# Editing a nanobody against a cofactor biosynthesis domain

The target is a dinitrogenase iron-molybdenum cofactor biosynthesis domain-containing protein from Lachnospiraceae.

Target sequence: MSYRIAIGTIDGVEVTEHFGQGKSFQILEIDQQSDEIRLLGSIEVVHSEHCGSGHDENLIQEKIQAFLDWNVIAVIVKQIGPRSERMVTKNGIEVLVFSGKIADGLDKIKKFYKRRIF

Starting nanobody, numbered sequentially: EVQLVESGGGLVQPGGSLRLSCAASGSGPRYLIMAWYRQAPGKGRELVAGIIGDIITYYADSVKGRFTISRDNAKNTLYLQMNSLRPEDTAVYYCAFFGFLGTLDEEEDYWGQGTLVTVSS

Here is the predicted structure of the unmutated complex.
């Protein structure tokens, strides 16, 4: 079995993005049996780069649709507001808040699933 | 604090069906895993079926094709439809909700008290 996680990151090393303003996400697939992690792709939300746009909900929905298209089960971000969190979780995607190195966050998630499902 | 209450267990003949329910109440963390486990007398607890990230379902090989896990998000309720029941399905069945409290540093595991399923003629 494998599962997919979106990570808010600009450098591929640390979790850097706050969900509301974040524009860059990496999509990782974790193979539960081999523990192999593969980078499947990335999301760049380009047309929402303008500060002060009145369409912040459109940016949030665009991210959610991209996560759904990738069959992502969870997104890791540095921070998220209550409204954005409700919008994401309403679509069946869990929100995980974490600061630090991506590798450390992935280790926690892998152990979490291994101890319970596998 | 989340409280989980199972229902729907009972005595049933081989080949019969039961539907287990697990109602979650209270406020708590998000549930990355919602699952049914079972424990037969003198045996360890084993995973029966799970929903992972609201997208992925898992079934133990021993129940695949006979059991169906489902959820009702509006009622925050997890179900297990058990068909073609066999004597080896006799166990106490537990629902479990597992997740994180706000951050990846705090895991939260919630277990129900269990509901007995007996498959016997």

All structures and binding changes here are computational predictions, not measurements.

## CDR2 and neighbouring loops

The first mutant carries G53Y, at a CDR2 glycine that grazes target Ile73 and Gly92. Predicted affinity is maintained, and the starting design remains the baseline. Tyr53 only brushes target Gly92, while contacts elsewhere are both gained and lost. The ring apparently finds little to grip.

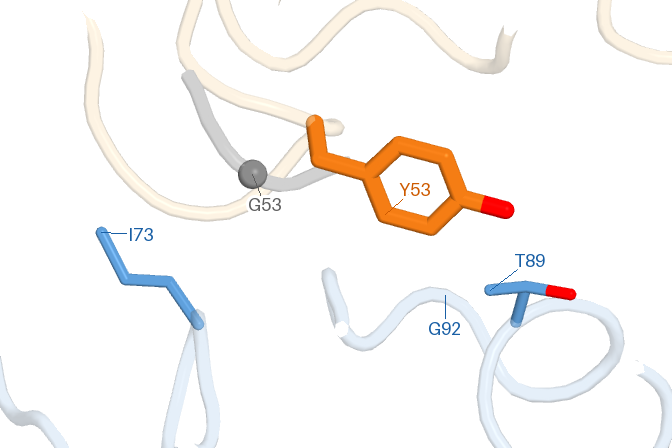
G53Y near target Ile73, Thr89 and Gly92, with the old residue gray, the new one orange and the target blue. Dashes in these pictures mark polar contacts in a single prediction; the discussion ignores those that don't recur across predictions.

Next come I55L, Y58F and T103S. In CDR2, Ile55 rests on target Asn71 and Ile73, and Tyr58 on target Phe118; Thr103 in CDR3 skims target Val97. With these edits, the nanobody is predicted to bind better and becomes the baseline. Leu55 and Ser103 keep the same partners, while Phe58 moves onto target Met1 and Ile117. Losing the hydroxyl may suit that nonpolar patch, though no edit is tested alone.

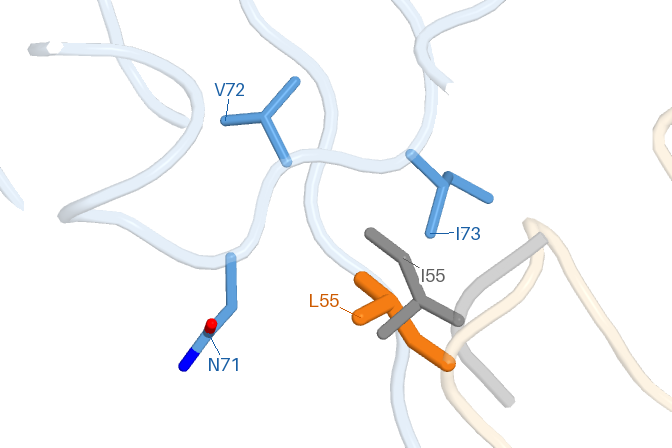
I55L beside target Asn71, Val72 and Ile73.

## CDR1 and CDR3 around the target's C-terminal helix

L32V shortens a CDR1 leucine lying against target Glu94, Phe112 and Tyr113. It appears to impair modelled binding and is dropped. Val32 keeps those partners, but binder Arg30 no longer leans on target Glu94. The shorter, beta-branched side chain probably fills the space less well.

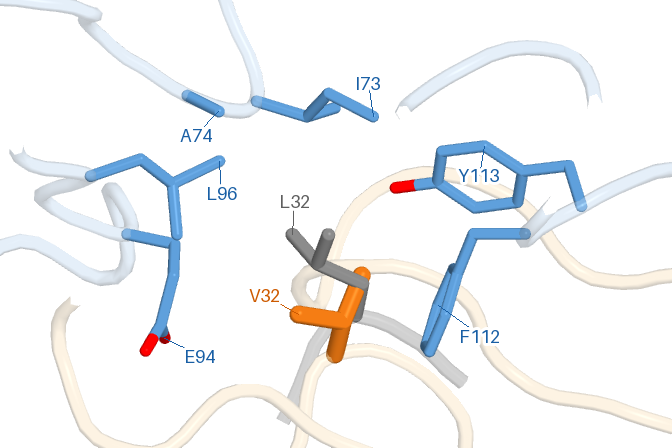
L32V among target Glu94, Leu96, Phe112 and Tyr113.

I33V, F100Y and L104W come together. Binder Ile33 contacts target Phe112, Tyr113, Arg116 and Ile117, and binder Phe100 covers target Leu96 and Phe112. Binder Leu104 nestles among target Ile76, Leu96, Phe98, Gly105 and Ile109, with a backbone hydrogen bond to Val97. Interaction is predicted to be strongly disfavoured, so the baseline stands. No reliable bound arrangement emerges. Tryptophan may overfill the leucine's pocket, but the other edits could contribute.

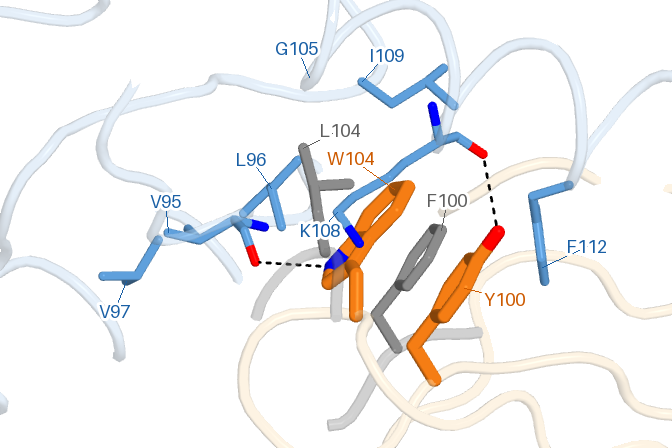
L104W and F100Y with target Leu96, Val97, Ile109 and Phe112.

I33F changes the same helix-facing isoleucine, alongside G99M and S103M at CDR3 residues that lightly touch target Phe112 and Val97, respectively. The expected effect on affinity is detrimental, and the edits are discarded. Phe33 retains the isoleucine's partners and Met103 settles on target Val97, but binder Leu32 loses target Phe112 and binder Ile52 loses target Met1. The added bulk may displace neighbours.

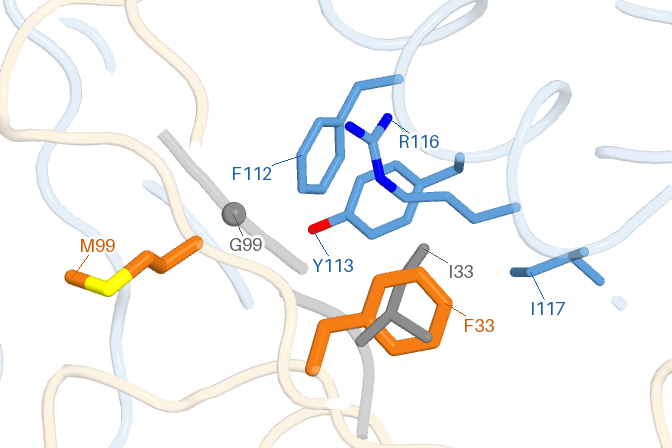
I33F and G99M against target Phe112, Tyr113, Arg116 and Ile117.

G53W, F98L and L104D alter the binder's lightly engaged Gly53, its pocket-filling Leu104, and its Phe98, which lies against target Phe112 and Arg116. Computed affinity worsens sharply, leaving the baseline unchanged. The mutant cannot be placed with confidence. Burying aspartate in a nonpolar pocket is one plausible cost among these edits.

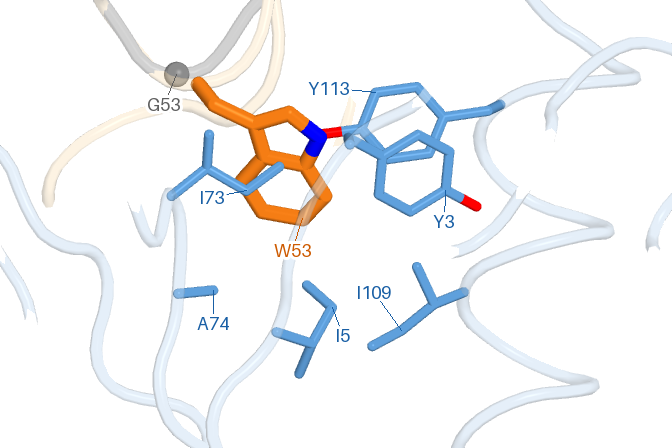
G53W laid onto the baseline pose, near target Tyr3, Ile73, Ala74 and Tyr113.

L32G, L55G and F98G remove side chains that meet the target at Glu94, Phe112 and Tyr113, at Asn71 and Ile73, and at Phe112 and Arg116, respectively. With these edits, the nanobody is expected to bind far worse, and they are not kept. Its position on the target is uncertain. Lost packing and floppier loops could both be responsible.

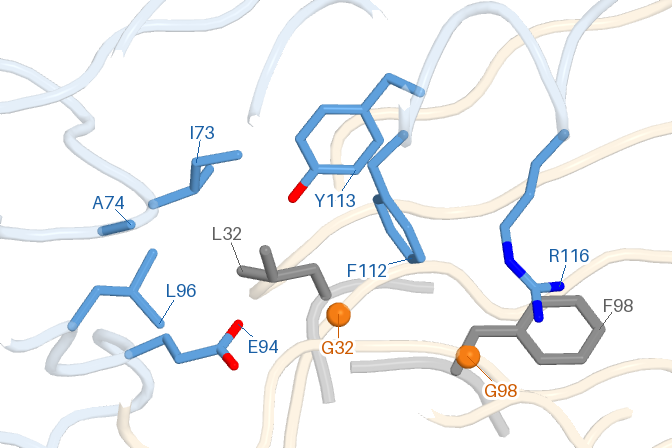
L32G and F98G with target Glu94, Phe112, Tyr113 and Arg116.

I33N, F100M and D109N affect the binder's Ile33 and Phe100, both touching target Phe112, and its Asp109, which forms a salt bridge with target Arg116. The combination appears to impair modelled binding severely and is set aside. There is no dependable structure to inspect, but a polar residue at 33, a lost ring and a neutralized charge could each weaken the hold on the helix.

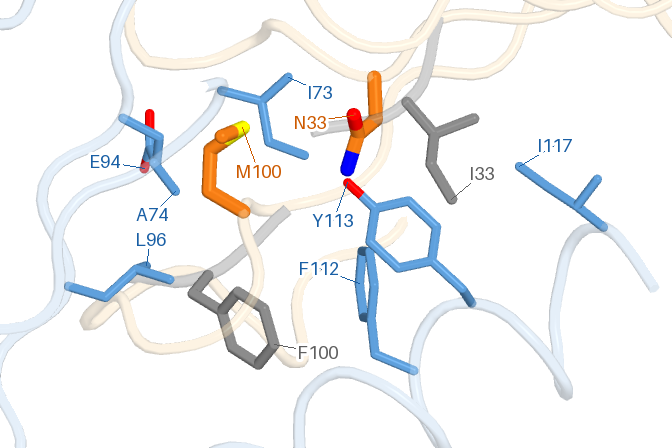
I33N and F100M laid onto the baseline pose, near target Leu96, Phe112, Tyr113 and Ile117.

## The interface rim and adjoining core

The next mutant combines P29S, L55R, I56T and D109E. Binder Pro29 has no steady partner, Leu55 meets target Asn71 and Ile73, binder Ile56 covers target Met1 and Tyr3, and binder Asp109 pairs with target Arg116. Interaction is predicted to be favoured, making this the baseline. Arg55 hydrogen-bonds to target Asn71 while still lying along Ile73, and binder Glu109 preserves the salt bridge. Ser29 stays free and Thr56 just reaches target Ser2. Arginine's long stem and polar tip may suit this mixed loop surface, although its contribution is not isolated.

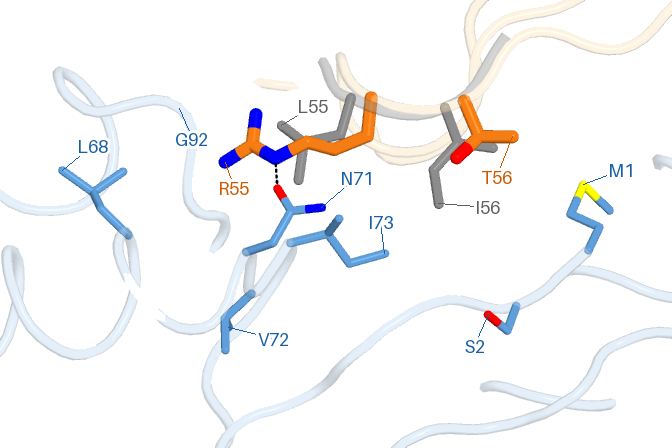
L55R and I56T near target Met1, Ser2, Asn71 and Ile73.

L32W, F58M, F98Y and G99N follow. Binder Leu32, Phe98 and, marginally, Gly99 touch target Phe112, while binder Phe58 covers target Met1 and Ile117. This mutant is predicted to associate much less readily than the baseline, which stays. No trustworthy complex results. Enlarging several residues around one target ring may crowd it.

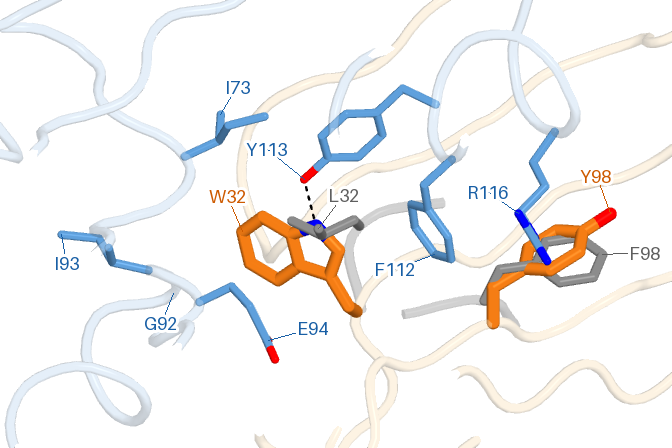
L32W and F98Y with target Glu94, Phe112, Tyr113 and Arg116.

L101S replaces a CDR3 leucine with no persistent target contact. It appears to impair predicted binding and is dropped. Ser101 has no steady partner either, so the contacts do not explain the result.

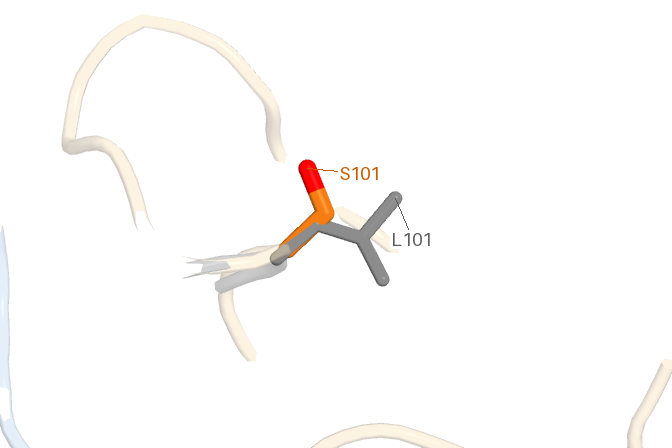
L101S, with no target residue close enough to be drawn.

I52L shifts the branch point of a CDR2 side chain touching target Met1, Tyr113 and Ile117. Interaction is expected to be disfavoured, so Ile52 stays. Leu52 loses target Ile117, the backbone of binder Leu32 loses its hydrogen bond to target Tyr113, and binder Arg55 leaves target Ile73. Shape seems to matter here beyond hydrophobicity.

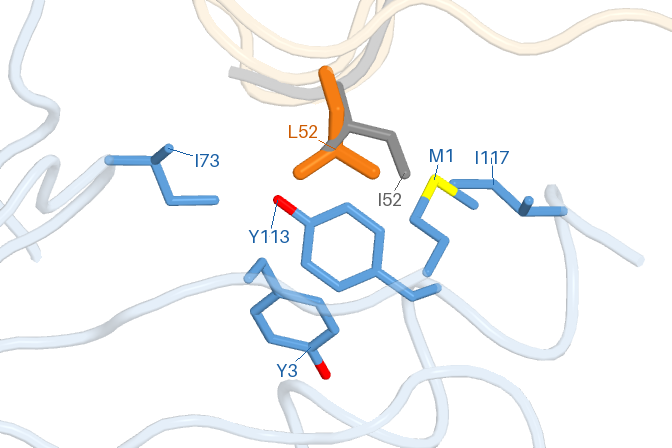
I52L among target Met1, Tyr3, Tyr113 and Ile117.

## The target's helix face and Val97 strand

I33W and I52V change binder residues that share target Tyr113 and Ile117. They come with G102W and S103M in CDR3, where Gly102 bonds backbone to backbone with target Val97 and Ser103 grazes it. Computed affinity falls steeply, and the baseline holds. The binding geometry is unresolved; the tryptophans may be too large for these close approaches.

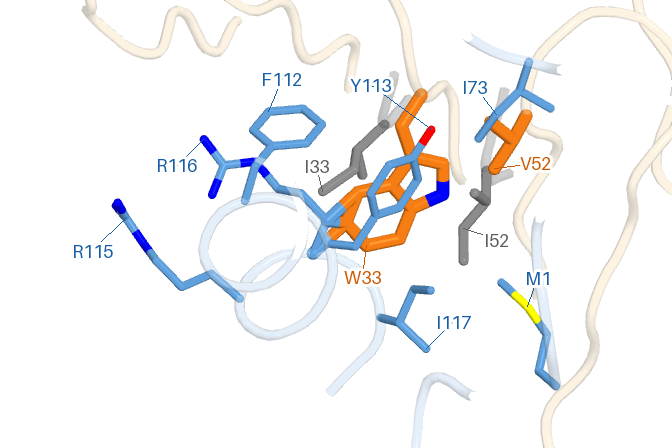
I33W and I52V with target Met1, Phe112, Tyr113 and Ile117.

I33L alone edits the isoleucine against target Phe112, Tyr113, Arg116 and Ile117. With it in place, the nanobody is predicted to bind better and becomes the baseline. Leu33 keeps only target Arg116 and Ile117, but binder Ile52 gains target Tyr3 and binder Ser103 closes onto target Val97. Leucine may let the surrounding loops seat better despite touching less itself.

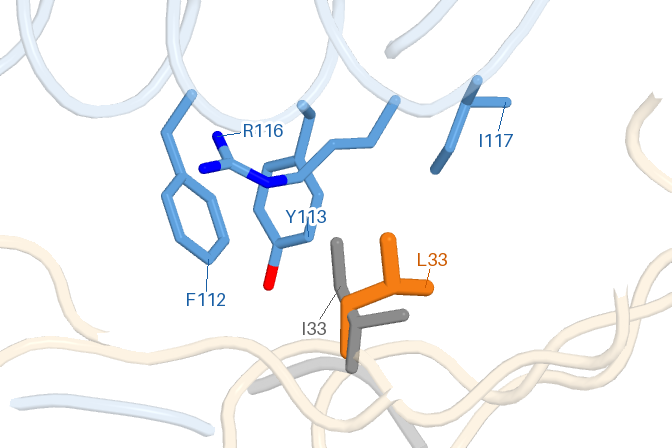
I33L against target Phe112, Tyr113, Arg116 and Ile117.

L33I reverses that edit, together with G53L, F98Y and S103F. Binder Leu33 and Phe98 share target Arg116, binder Gly53 skims target Ile73 and Tyr113, and binder Ser103 sits on target Val97. The mutant is expected to associate far less readily, so the baseline remains. No convincing placement is found. The reversion probably costs something, and added bulk elsewhere may compound it.

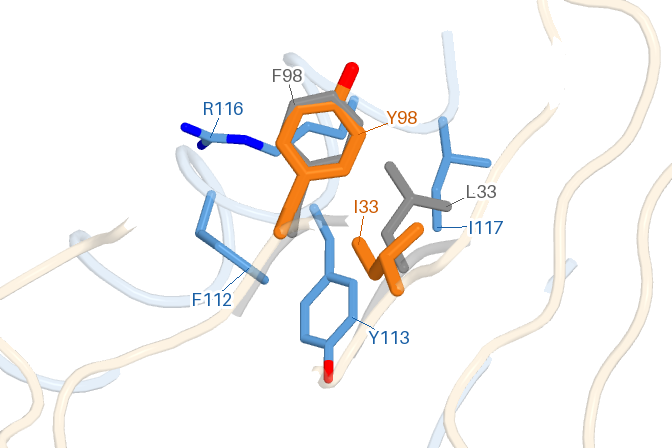
L33I and F98Y beside target Phe112, Tyr113, Arg116 and Ile117.

F58H, G99D, S103R and L104V edit residues that respectively cover target Met1 and Ile117, graze Phe112, rest on Val97 and fill the Ile76 pocket. They appear to impair modelled binding greatly and are discarded. Val104 loses target Ile76, Gly105 and the Val97 backbone bond, and binder Asp105 loses its salt bridge to target Lys108. Binder Asp99 approaches the like-charged target Glu94, Arg103 only brushes target Val97, and binder His58 adds target Phe118. An underfilled pocket and charge repulsion are likely contributors.

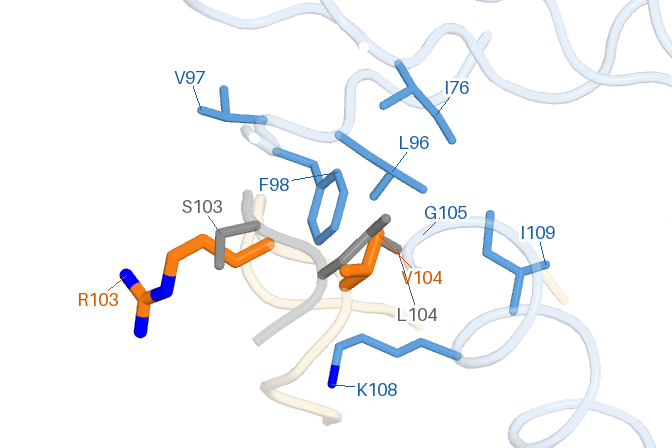
L104V and S103R with target Ile76, Leu96, Val97 and Ile109.

F98R replaces the binder ring lying against target Phe112 and Arg116. The predicted effect on affinity is strongly detrimental, and the phenylalanine stays. Arg98 reaches the same partners but brings positive charge close to target Arg116, while binder Ser103 loosens from target Val97. Repulsion and lost aromatic packing probably explain the drop.

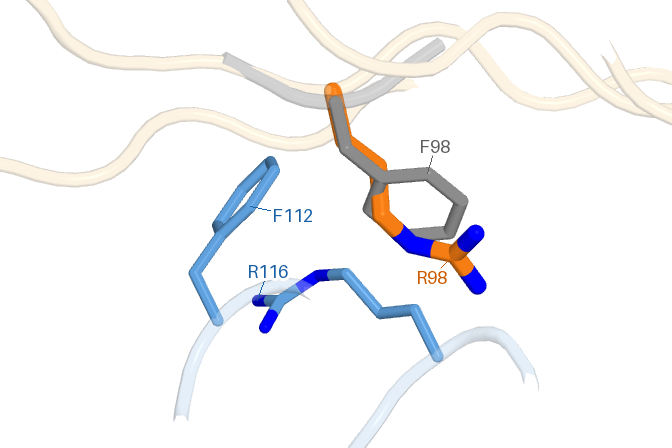
F98R beside target Phe112 and Arg116.

## The whole interface

The best design is the I33L mutant, carrying P29S, I33L, I55R, I56T, Y58F, T103S and D109E relative to the start. It is predicted to bind far better than the starting nanobody, with a confidently modelled interface.

Final sequence: EVQLVESGGGLVQPGGSLRLSCAASGSGSRYLLMAWYRQAPGKGRELVAGIIGDRTTFYADSVKGRFTISRDNAKNTLYLQMNSLRPEDTAVYYCAFFGFLGSLDEEEEYWGQGTLVTVSS

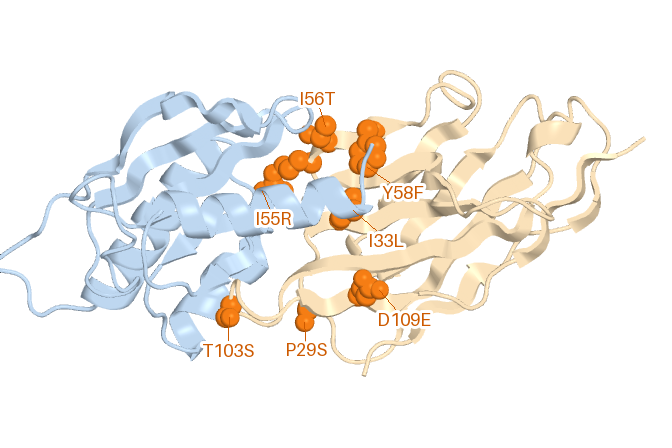
The final complex, with the target pale blue, the binder pale orange and side chains that differ from the start as orange spheres.

The predictions favour closely fitted nonpolar side chains around the target's C-terminal helix: leucine at binder positions 32 and 33, isoleucine at 52 and phenylalanine at 98, each supported by a single-edit mutant. They also favour binder Phe58 over target Met1 and Ile117, binder Phe100 over target Leu96 and Phe112, and binder Leu104 in its pocket, though that evidence comes from combined edits. Binder Leu101 is preferred to serine for reasons that remain unclear.

Polar contacts complete the favoured interface. The backbones of binder Gly102 and Leu104 pair with target Val97, and binder Arg55 hydrogen-bonds to the target's Asn71 loop. Acidic residues at binder positions 105, 107 and 109 meet target Lys108, Arg115 and Arg116.

The predictions disfavour positive charge at binder position 98 and, less certainly, negative charge near target Glu94 or in the pocket. They also weigh against stripping core side chains or enlarging several at once.